The target is a winged helix-turn-helix transcriptional regulator from Streptomyces.

Target sequence: MVAVVAGPAVAGLGEQAGIADKWAVVVLFALSREPCRHGELVDLIGGVSRKVLTQTLRRLRGYGLVDRHAEAGKVEYVLTDLGRTLVKPIAVLTEWAHEHGAAVAGFQESKKD

Starting antibody Fv, numbered sequentially along its heavy (H:) and light (L:) chains: VH: EVQLVESGGALVQPGRSLRLSCAASGFTFSDYSMHWVRQAPGKGLEWVSGIDSLLGKTGYADSVKGRFTISRDNAKNSLYLQVNSLRAEDTALYYCVKDKHQYSFGGYGVKTLGYWGQGTLVTVSS VL: DIVMTQFPLSLPVTPGEPASISCRSSQSVKFLGAINVLDWYLQKPGQSPQLLIYLVSKRASGVPDRFSGSGSGTDFTLKISRVEAEDVGVYYCMQSGSPPTFGQGTRLEIK

Nothing here is measured: every structure and every effect on binding is a computed prediction.

## Step 1: L:Leu55

L:Leu55, in CDR-L2, rests against the target's Arg33 and Leu44. Is the L:Leu55 to Phe variant predicted to bind more strongly than the baseline, our starting design? No, about equally, so leucine stays. The ring meets the same two residues, suggesting that either hydrophobic side chain serves.

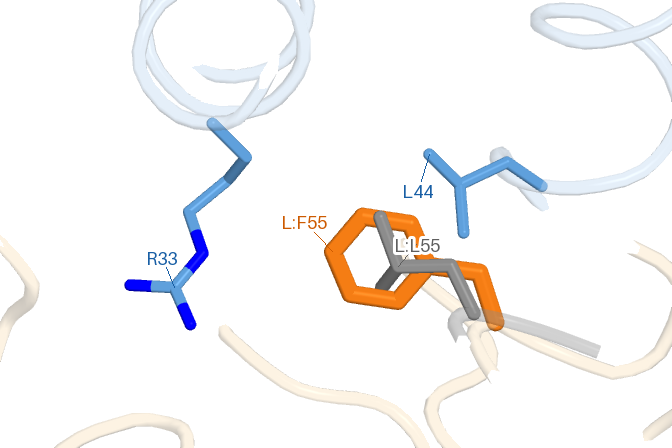
L:Leu55 to Phe beside Arg33 and Leu44, with the old side chain gray, the new orange and the target blue. Throughout, dashed lines are the polar contacts of just the one model drawn; a bond that most other predictions lack is treated as absent in the text.

## Step 2: CDR-H3, L1 and L3

Take H:Gly106 to Ser, H:Val110 to Thr, L:Lys30 to Leu and L:Gly97 to Ala. The valine contacts Phe29, the lysine grazes Gly46, and neither glycine has a steady partner. If these were the only differences, would predicted binding remain the same? Yes, roughly, and the baseline stands. Threonine, shaped like valine, keeps Phe29 and adds a hydrogen bond to Arg33, without evident net benefit. The other three make no lasting contact.

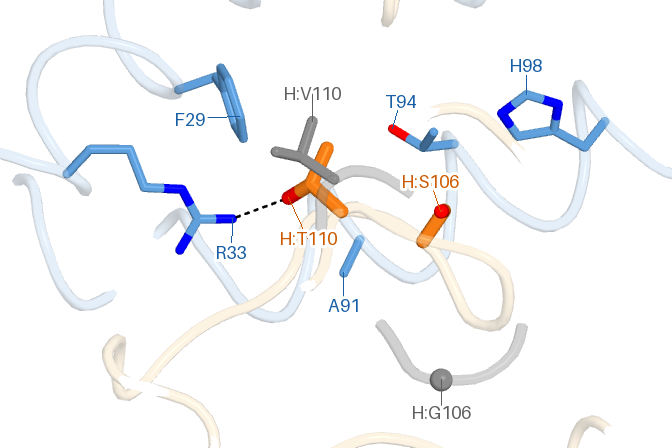
H:Val110 to Thr and H:Gly106 to Ser, with Phe29, Arg33 and Thr94.

## Step 3: H:Tyr108 and L:Leu55

H:Tyr108 lies against Thr94 and His98, and L:Leu55 against Arg33 and Leu44. Is H:Tyr108 to Trp with L:Leu55 to Arg a gain or a loss? A predicted loss, so neither is kept. Tryptophan adds contact with Glu95, and arginine leaves Arg33 for a salt bridge with Glu34. Elsewhere, H:Lys57 loses its bridge to Glu99, which may help offset those additions.

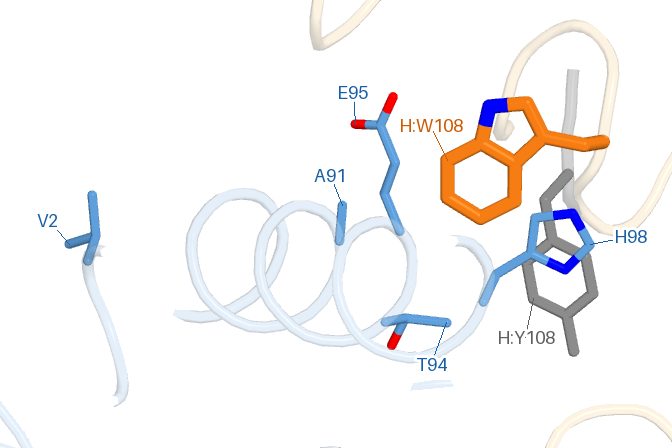
H:Tyr108 to Trp, with Thr94, Glu95 and His98.

## Step 4: H:Lys57 and L:Ala34

H:Lys57 pairs with Glu99, while L:Ala34 touches Val26 and hydrogen-bonds to Gly46, backbone to backbone. Do H:Lys57 to His and L:Ala34 to Met bring about stronger binding? No, predicted binding weakens sharply, and both are dropped. The complex cannot be placed reliably. Mostly neutral histidine may replace lysine's charge poorly, but we cannot separate the two edits.

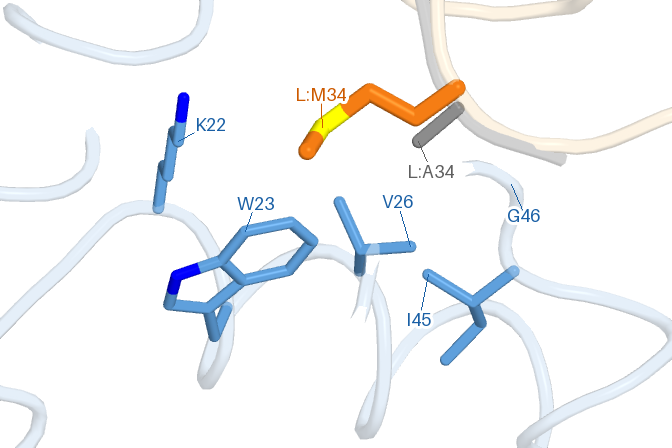
L:Ala34 to Met, with Trp23, Val26 and Gly46.

## Step 5: CDR-H3 and L1

H:Tyr103 contacts Val87, H:Ser104 brushes Arg33, L:Ala34 meets Val26 and Gly46, and L:Ile35 nestles among Val26, Phe29, Ala30 and Leu44. Would H:Tyr103 to Lys, H:Ser104 to Trp, L:Ala34 to Leu and L:Ile35 to Lys strengthen the grip? No, the modelled grip is far weaker, and the baseline holds. No trustworthy arrangement emerges. Burying a charge in isoleucine's hydrophobic niche is one plausible cause.

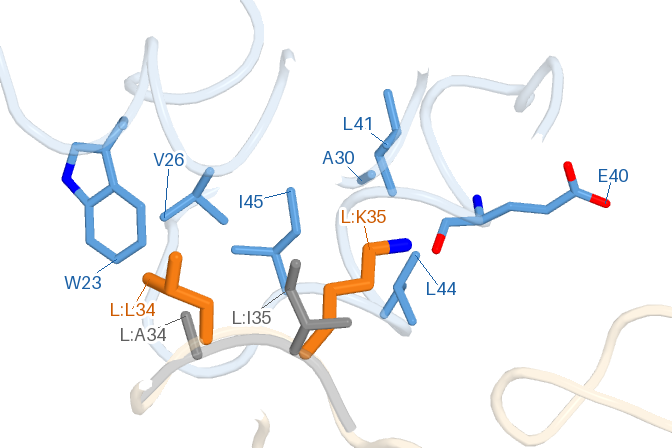
L:Ile35 to Lys and L:Ala34 to Leu, laid onto the earlier pose near Val26, Ala30 and Leu44.

## Step 6: L:Leu32 and L:Lys58

L:Leu32 leans on Phe29. L:Lys58 touches Glu34, hydrogen-bonds to the Pro35 backbone and pairs with Glu40. Does L:Leu32 to Ile with L:Lys58 to Gly make a stronger binder? No, a weaker one by prediction, so we keep neither. Isoleucine only skims Lys22, Val26 and Thr94, and glycine holds nothing. A new bridge from H:Lys100 to Glu34 apparently cannot compensate.

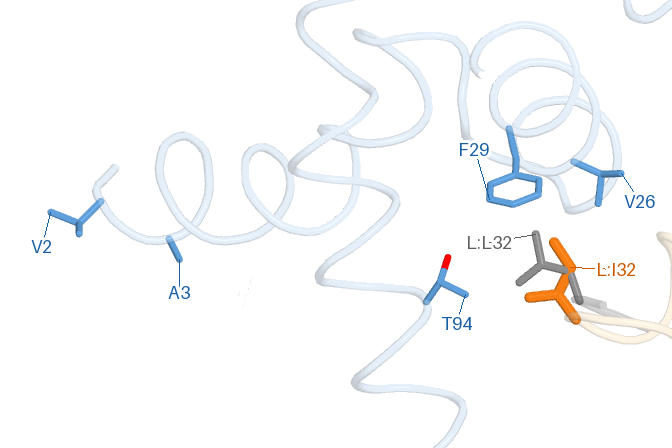
L:Leu32 to Ile, with Val26, Phe29 and Thr94.

## Step 7: H:Leu55

H:Leu55, in CDR-H2, sits against Glu95. If H:Leu55 to Lys were the only difference, would binding remain the same? No, it is expected to decrease, and leucine stays. Despite the nearby negative charge, lysine finds no steady partner. This spot seems to reward nonpolar packing, even against a glutamate.

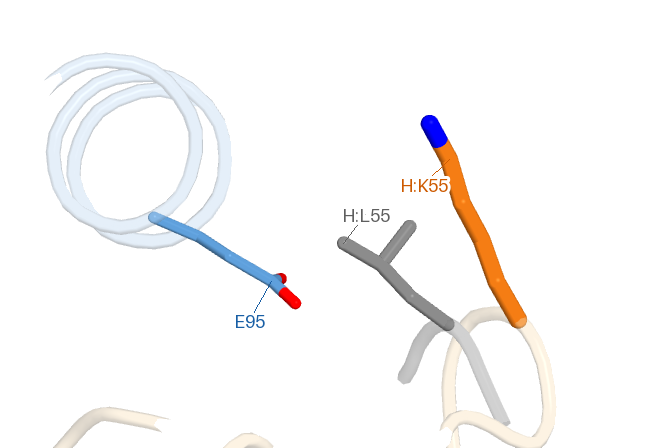
H:Leu55 to Lys, with Glu95.

## Step 8: L:Lys58

L:Lys58, in CDR-L2, engages Glu34, Pro35 and Glu40. Would you call L:Lys58 to Arg a gain or a loss? The prediction is a gain, and this becomes the baseline. Arginine lies against Glu34 and forms a salt bridge there, giving up the other two partners, while L:Ile35 picks up Ile45. Its broad charged tip may suit this acidic patch, though the contacts alone do not settle why.

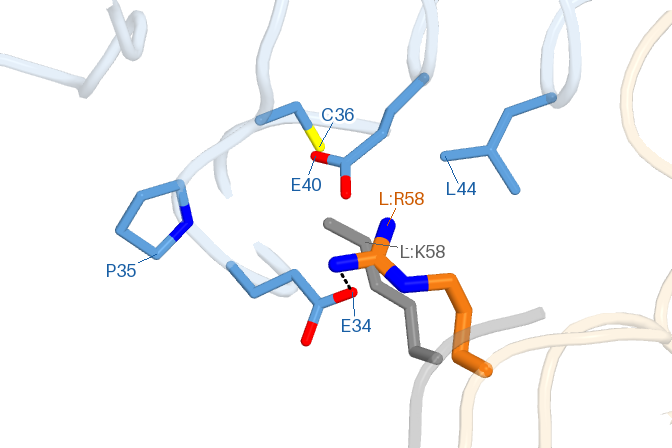
L:Lys58 to Arg, with Glu34, Pro35 and Glu40.

## Step 9: Three rings and a leucine

In this baseline, H:Phe105 touches Ala91, H:Tyr108 meets Glu95 and His98, L:Leu32 covers Ala3, Val26 and Phe29, and the framework's L:Tyr54 hydrogen-bonds to Glu34. Do H:Phe105 to Thr, H:Tyr108 to Phe, L:Leu32 to Glu and L:Tyr54 to Phe bring about stronger binding? No, computed binding weakens, and all are discarded. Threonine and glutamate make only glancing contacts, and H:Phe108 disengages. L:Phe54 still touches Glu34 but lacks the bonding hydroxyl. Any of these losses could contribute.

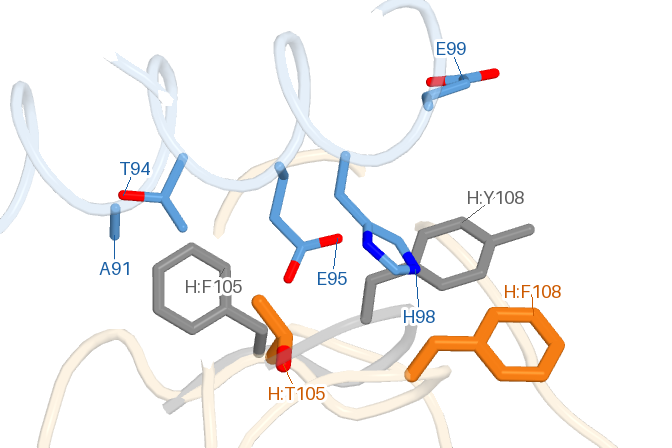
H:Tyr108 to Phe and H:Phe105 to Thr, with Ala91, Glu95 and His98.

## Step 10: Two tyrosines and CDR-L1

H:Tyr103 rests on Val87, H:Tyr108 on Glu95 and His98, L:Leu32 on the Phe29 patch, and L:Ala34 on Val26. Would H:Tyr103 to Lys, H:Tyr108 to Phe, L:Leu32 to Glu and L:Ala34 to Ile strengthen the grip? No, the predicted grip loosens, leaving the baseline unchanged. H:Lys103 makes a backbone hydrogen bond with Arg84. L:Ile34 keeps the Gly46 bond and reaches Ile45, so a larger residue can fit there. H:Phe108 and L:Glu32 hardly engage, a possible source of the loss.

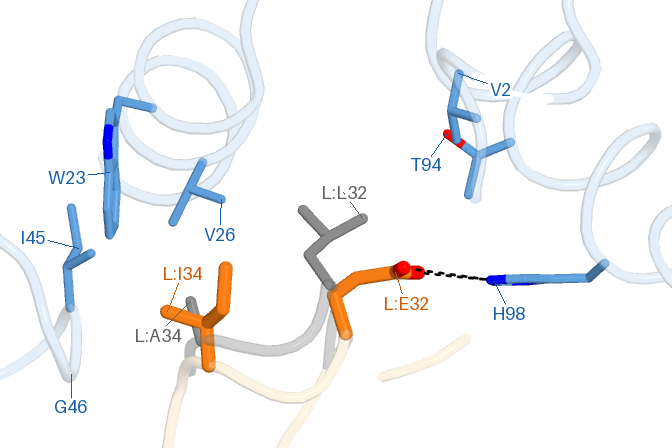
L:Ala34 to Ile and L:Leu32 to Glu, with Val26, Ile45 and Gly46.

## Step 11: CDR-H2, H3 and L1

H:Leu54 contacts Lys88, H:His101 hydrogen-bonds to the Arg33 backbone, and H:Val110 and L:Leu32 share Phe29. Do H:Leu54 to Asp, H:His101 to Tyr, H:Val110 to Leu and L:Leu32 to Val make a stronger binder? No, a weaker one in the model, and none is kept. Aspartate pairs with Lys88 and H:Leu110 retains Phe29, but tyrosine meets Arg33 without the hydrogen bond. L:Val32 slips off Phe29, as isoleucine and glutamate did, hinting that leucine's shape matters.

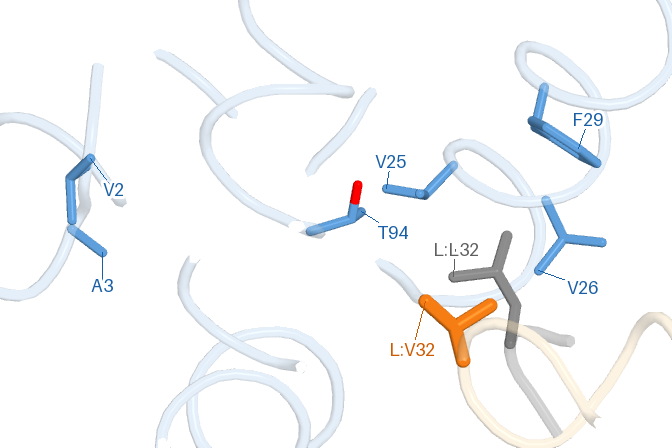
L:Leu32 to Val, with Val26, Phe29 and Thr94.

## Step 12: CDR-H3 and L3

Consider H:Gln102 to Pro, H:Tyr103 to Gly, H:Gly109 to Arg and L:Pro100 to Ala. The glutamine has a backbone hydrogen bond with Arg33, the tyrosine touches Val87, and the other two lack steady partners. Would binding remain the same? No, it is predicted to increase, and all four enter the baseline. H:Arg109 forms a salt bridge with Glu95 and both touches and hydrogen-bonds to His98. H:Pro102 and H:Gly103 only graze the target, and L:Ala100 stays clear. The arginine is an appealing explanation, but a reshaped loop could matter too.

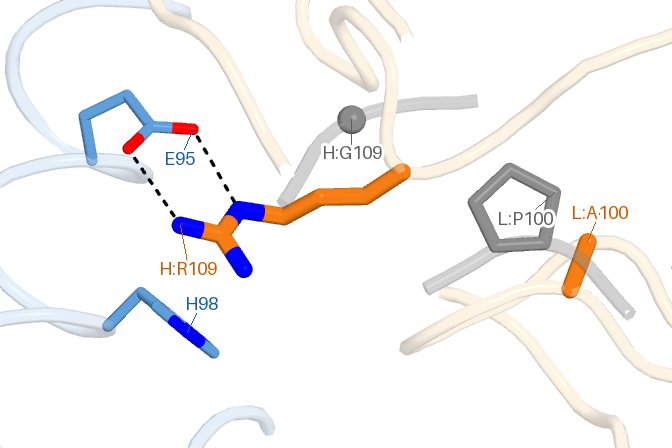
H:Gly109 to Arg and L:Pro100 to Ala, with Glu95 and His98.

## Step 13: All three regions around the contact

H:Leu55 now spans Lys88, Ala91, Val92 and Glu95, and H:Phe105 sits among Val25, Leu28, Phe29, Val87, Ile90 and Ala91. H:Val110 touches Phe29, while L:Asn36 has no steady partner. Are H:Leu55 to Asn, H:Phe105 to Leu, H:Val110 to Trp and L:Asn36 to Phe a gain or a loss? A large predicted loss, so none is adopted. Asparagine disengages, H:Leu105 keeps only Ala91, and L:Ile35 loses Phe29 and Ile45. Tryptophan adds Ala30 and Arg33, and L:Phe36 reaches Leu44 and Gly46, but these probably cannot replace the lost hydrophobic packing.

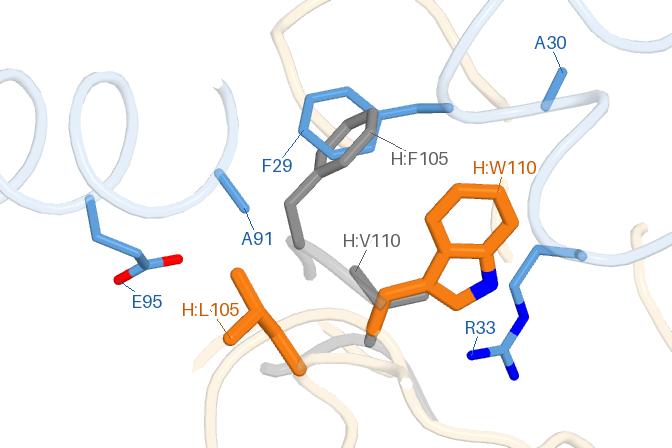
H:Phe105 to Leu and H:Val110 to Trp near Phe29, Arg33 and Ala91, with the old binder laid onto the new pose.

## Step 14: L:Gly33 and L:Gly97

Neither L:Gly33 nor L:Gly97 steadily contacts the target. Do L:Gly33 to Glu and L:Gly97 to Leu bring about stronger binding? Yes, stronger predicted binding results, and both are kept. Glutamate merely brushes Lys22 and leucine has no lasting contact, while H:Ser104 gains a hydrogen bond to Ser32. These contacts explain little; replacing flexible glycines may steady the loops.

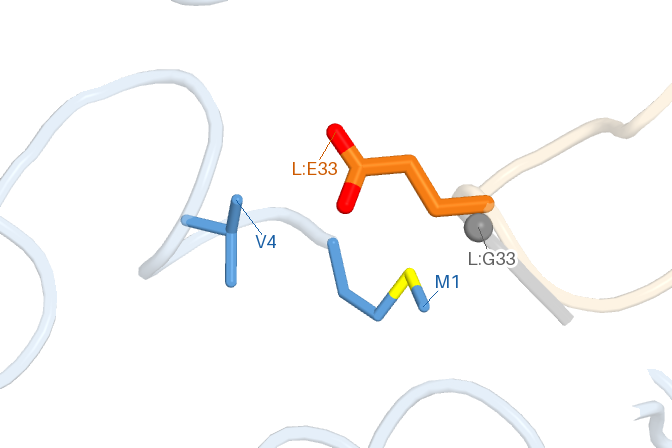
L:Gly33 to Glu, with Met1 and Val4.

## The resulting design

The best design carries the edits of steps 8, 12 and 14. It is predicted to bind far better than the start, with a confidently modelled interface.

Its sequence is: VH: EVQLVESGGALVQPGRSLRLSCAASGFTFSDYSMHWVRQAPGKGLEWVSGIDSLLGKTGYADSVKGRFTISRDNAKNSLYLQVNSLRAEDTALYYCVKDKHPGSFGGYRVKTLGYWGQGTLVTVSS VL: DIVMTQFPLSLPVTPGEPASISCRSSQSVKFLEAINVLDWYLQKPGQSPQLLIYLVSRRASGVPDRFSGSGSGTDFTLKISRVEAEDVGVYYCMQSLSPATFGQGTRLEIK

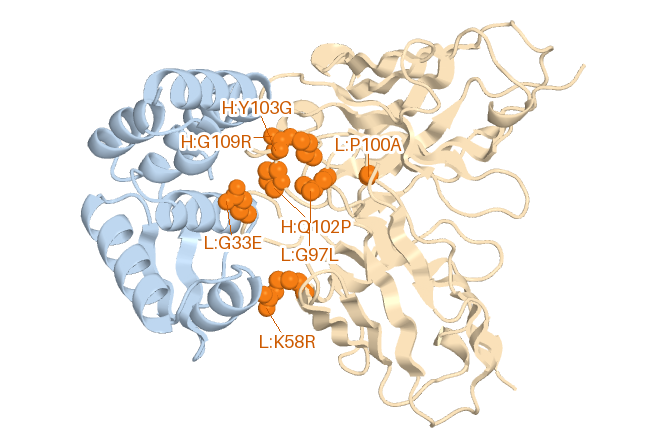
The final complex, target pale blue and binder pale orange, with side chains that differ from the start as orange spheres.

So what does this target want? The predictions favor a hydrophobic center: an aromatic H:Phe105 among the helical residues around Phe29 and Ile90, with H:Val110, L:Phe31, L:Leu32 and L:Ile35 also gathered on Phe29. H:Leu54 and H:Leu55 supply nonpolar cover from Val87 to Glu95.

Around that center, they favor positive side chains facing glutamates: H:Arg109 at Glu95, H:Lys57 at Glu99, and L:Arg58, which finally pairs with Glu40. Hydrogen bonds join H:His101 to Arg33 and Glu34, H:Thr112 to Arg33, L:Tyr54 to Glu34, H:Ser104 to Ser32, and the L:Ala34 backbone to Gly46.

The clearest thing to avoid is lysine in place of H:Leu55. More tentatively, since those edits came in groups, the predictions argue against shrinking H:Phe105, replacing L:Leu32, charging L:Ile35, or removing the positive charge of H:Lys57 or L:Arg58.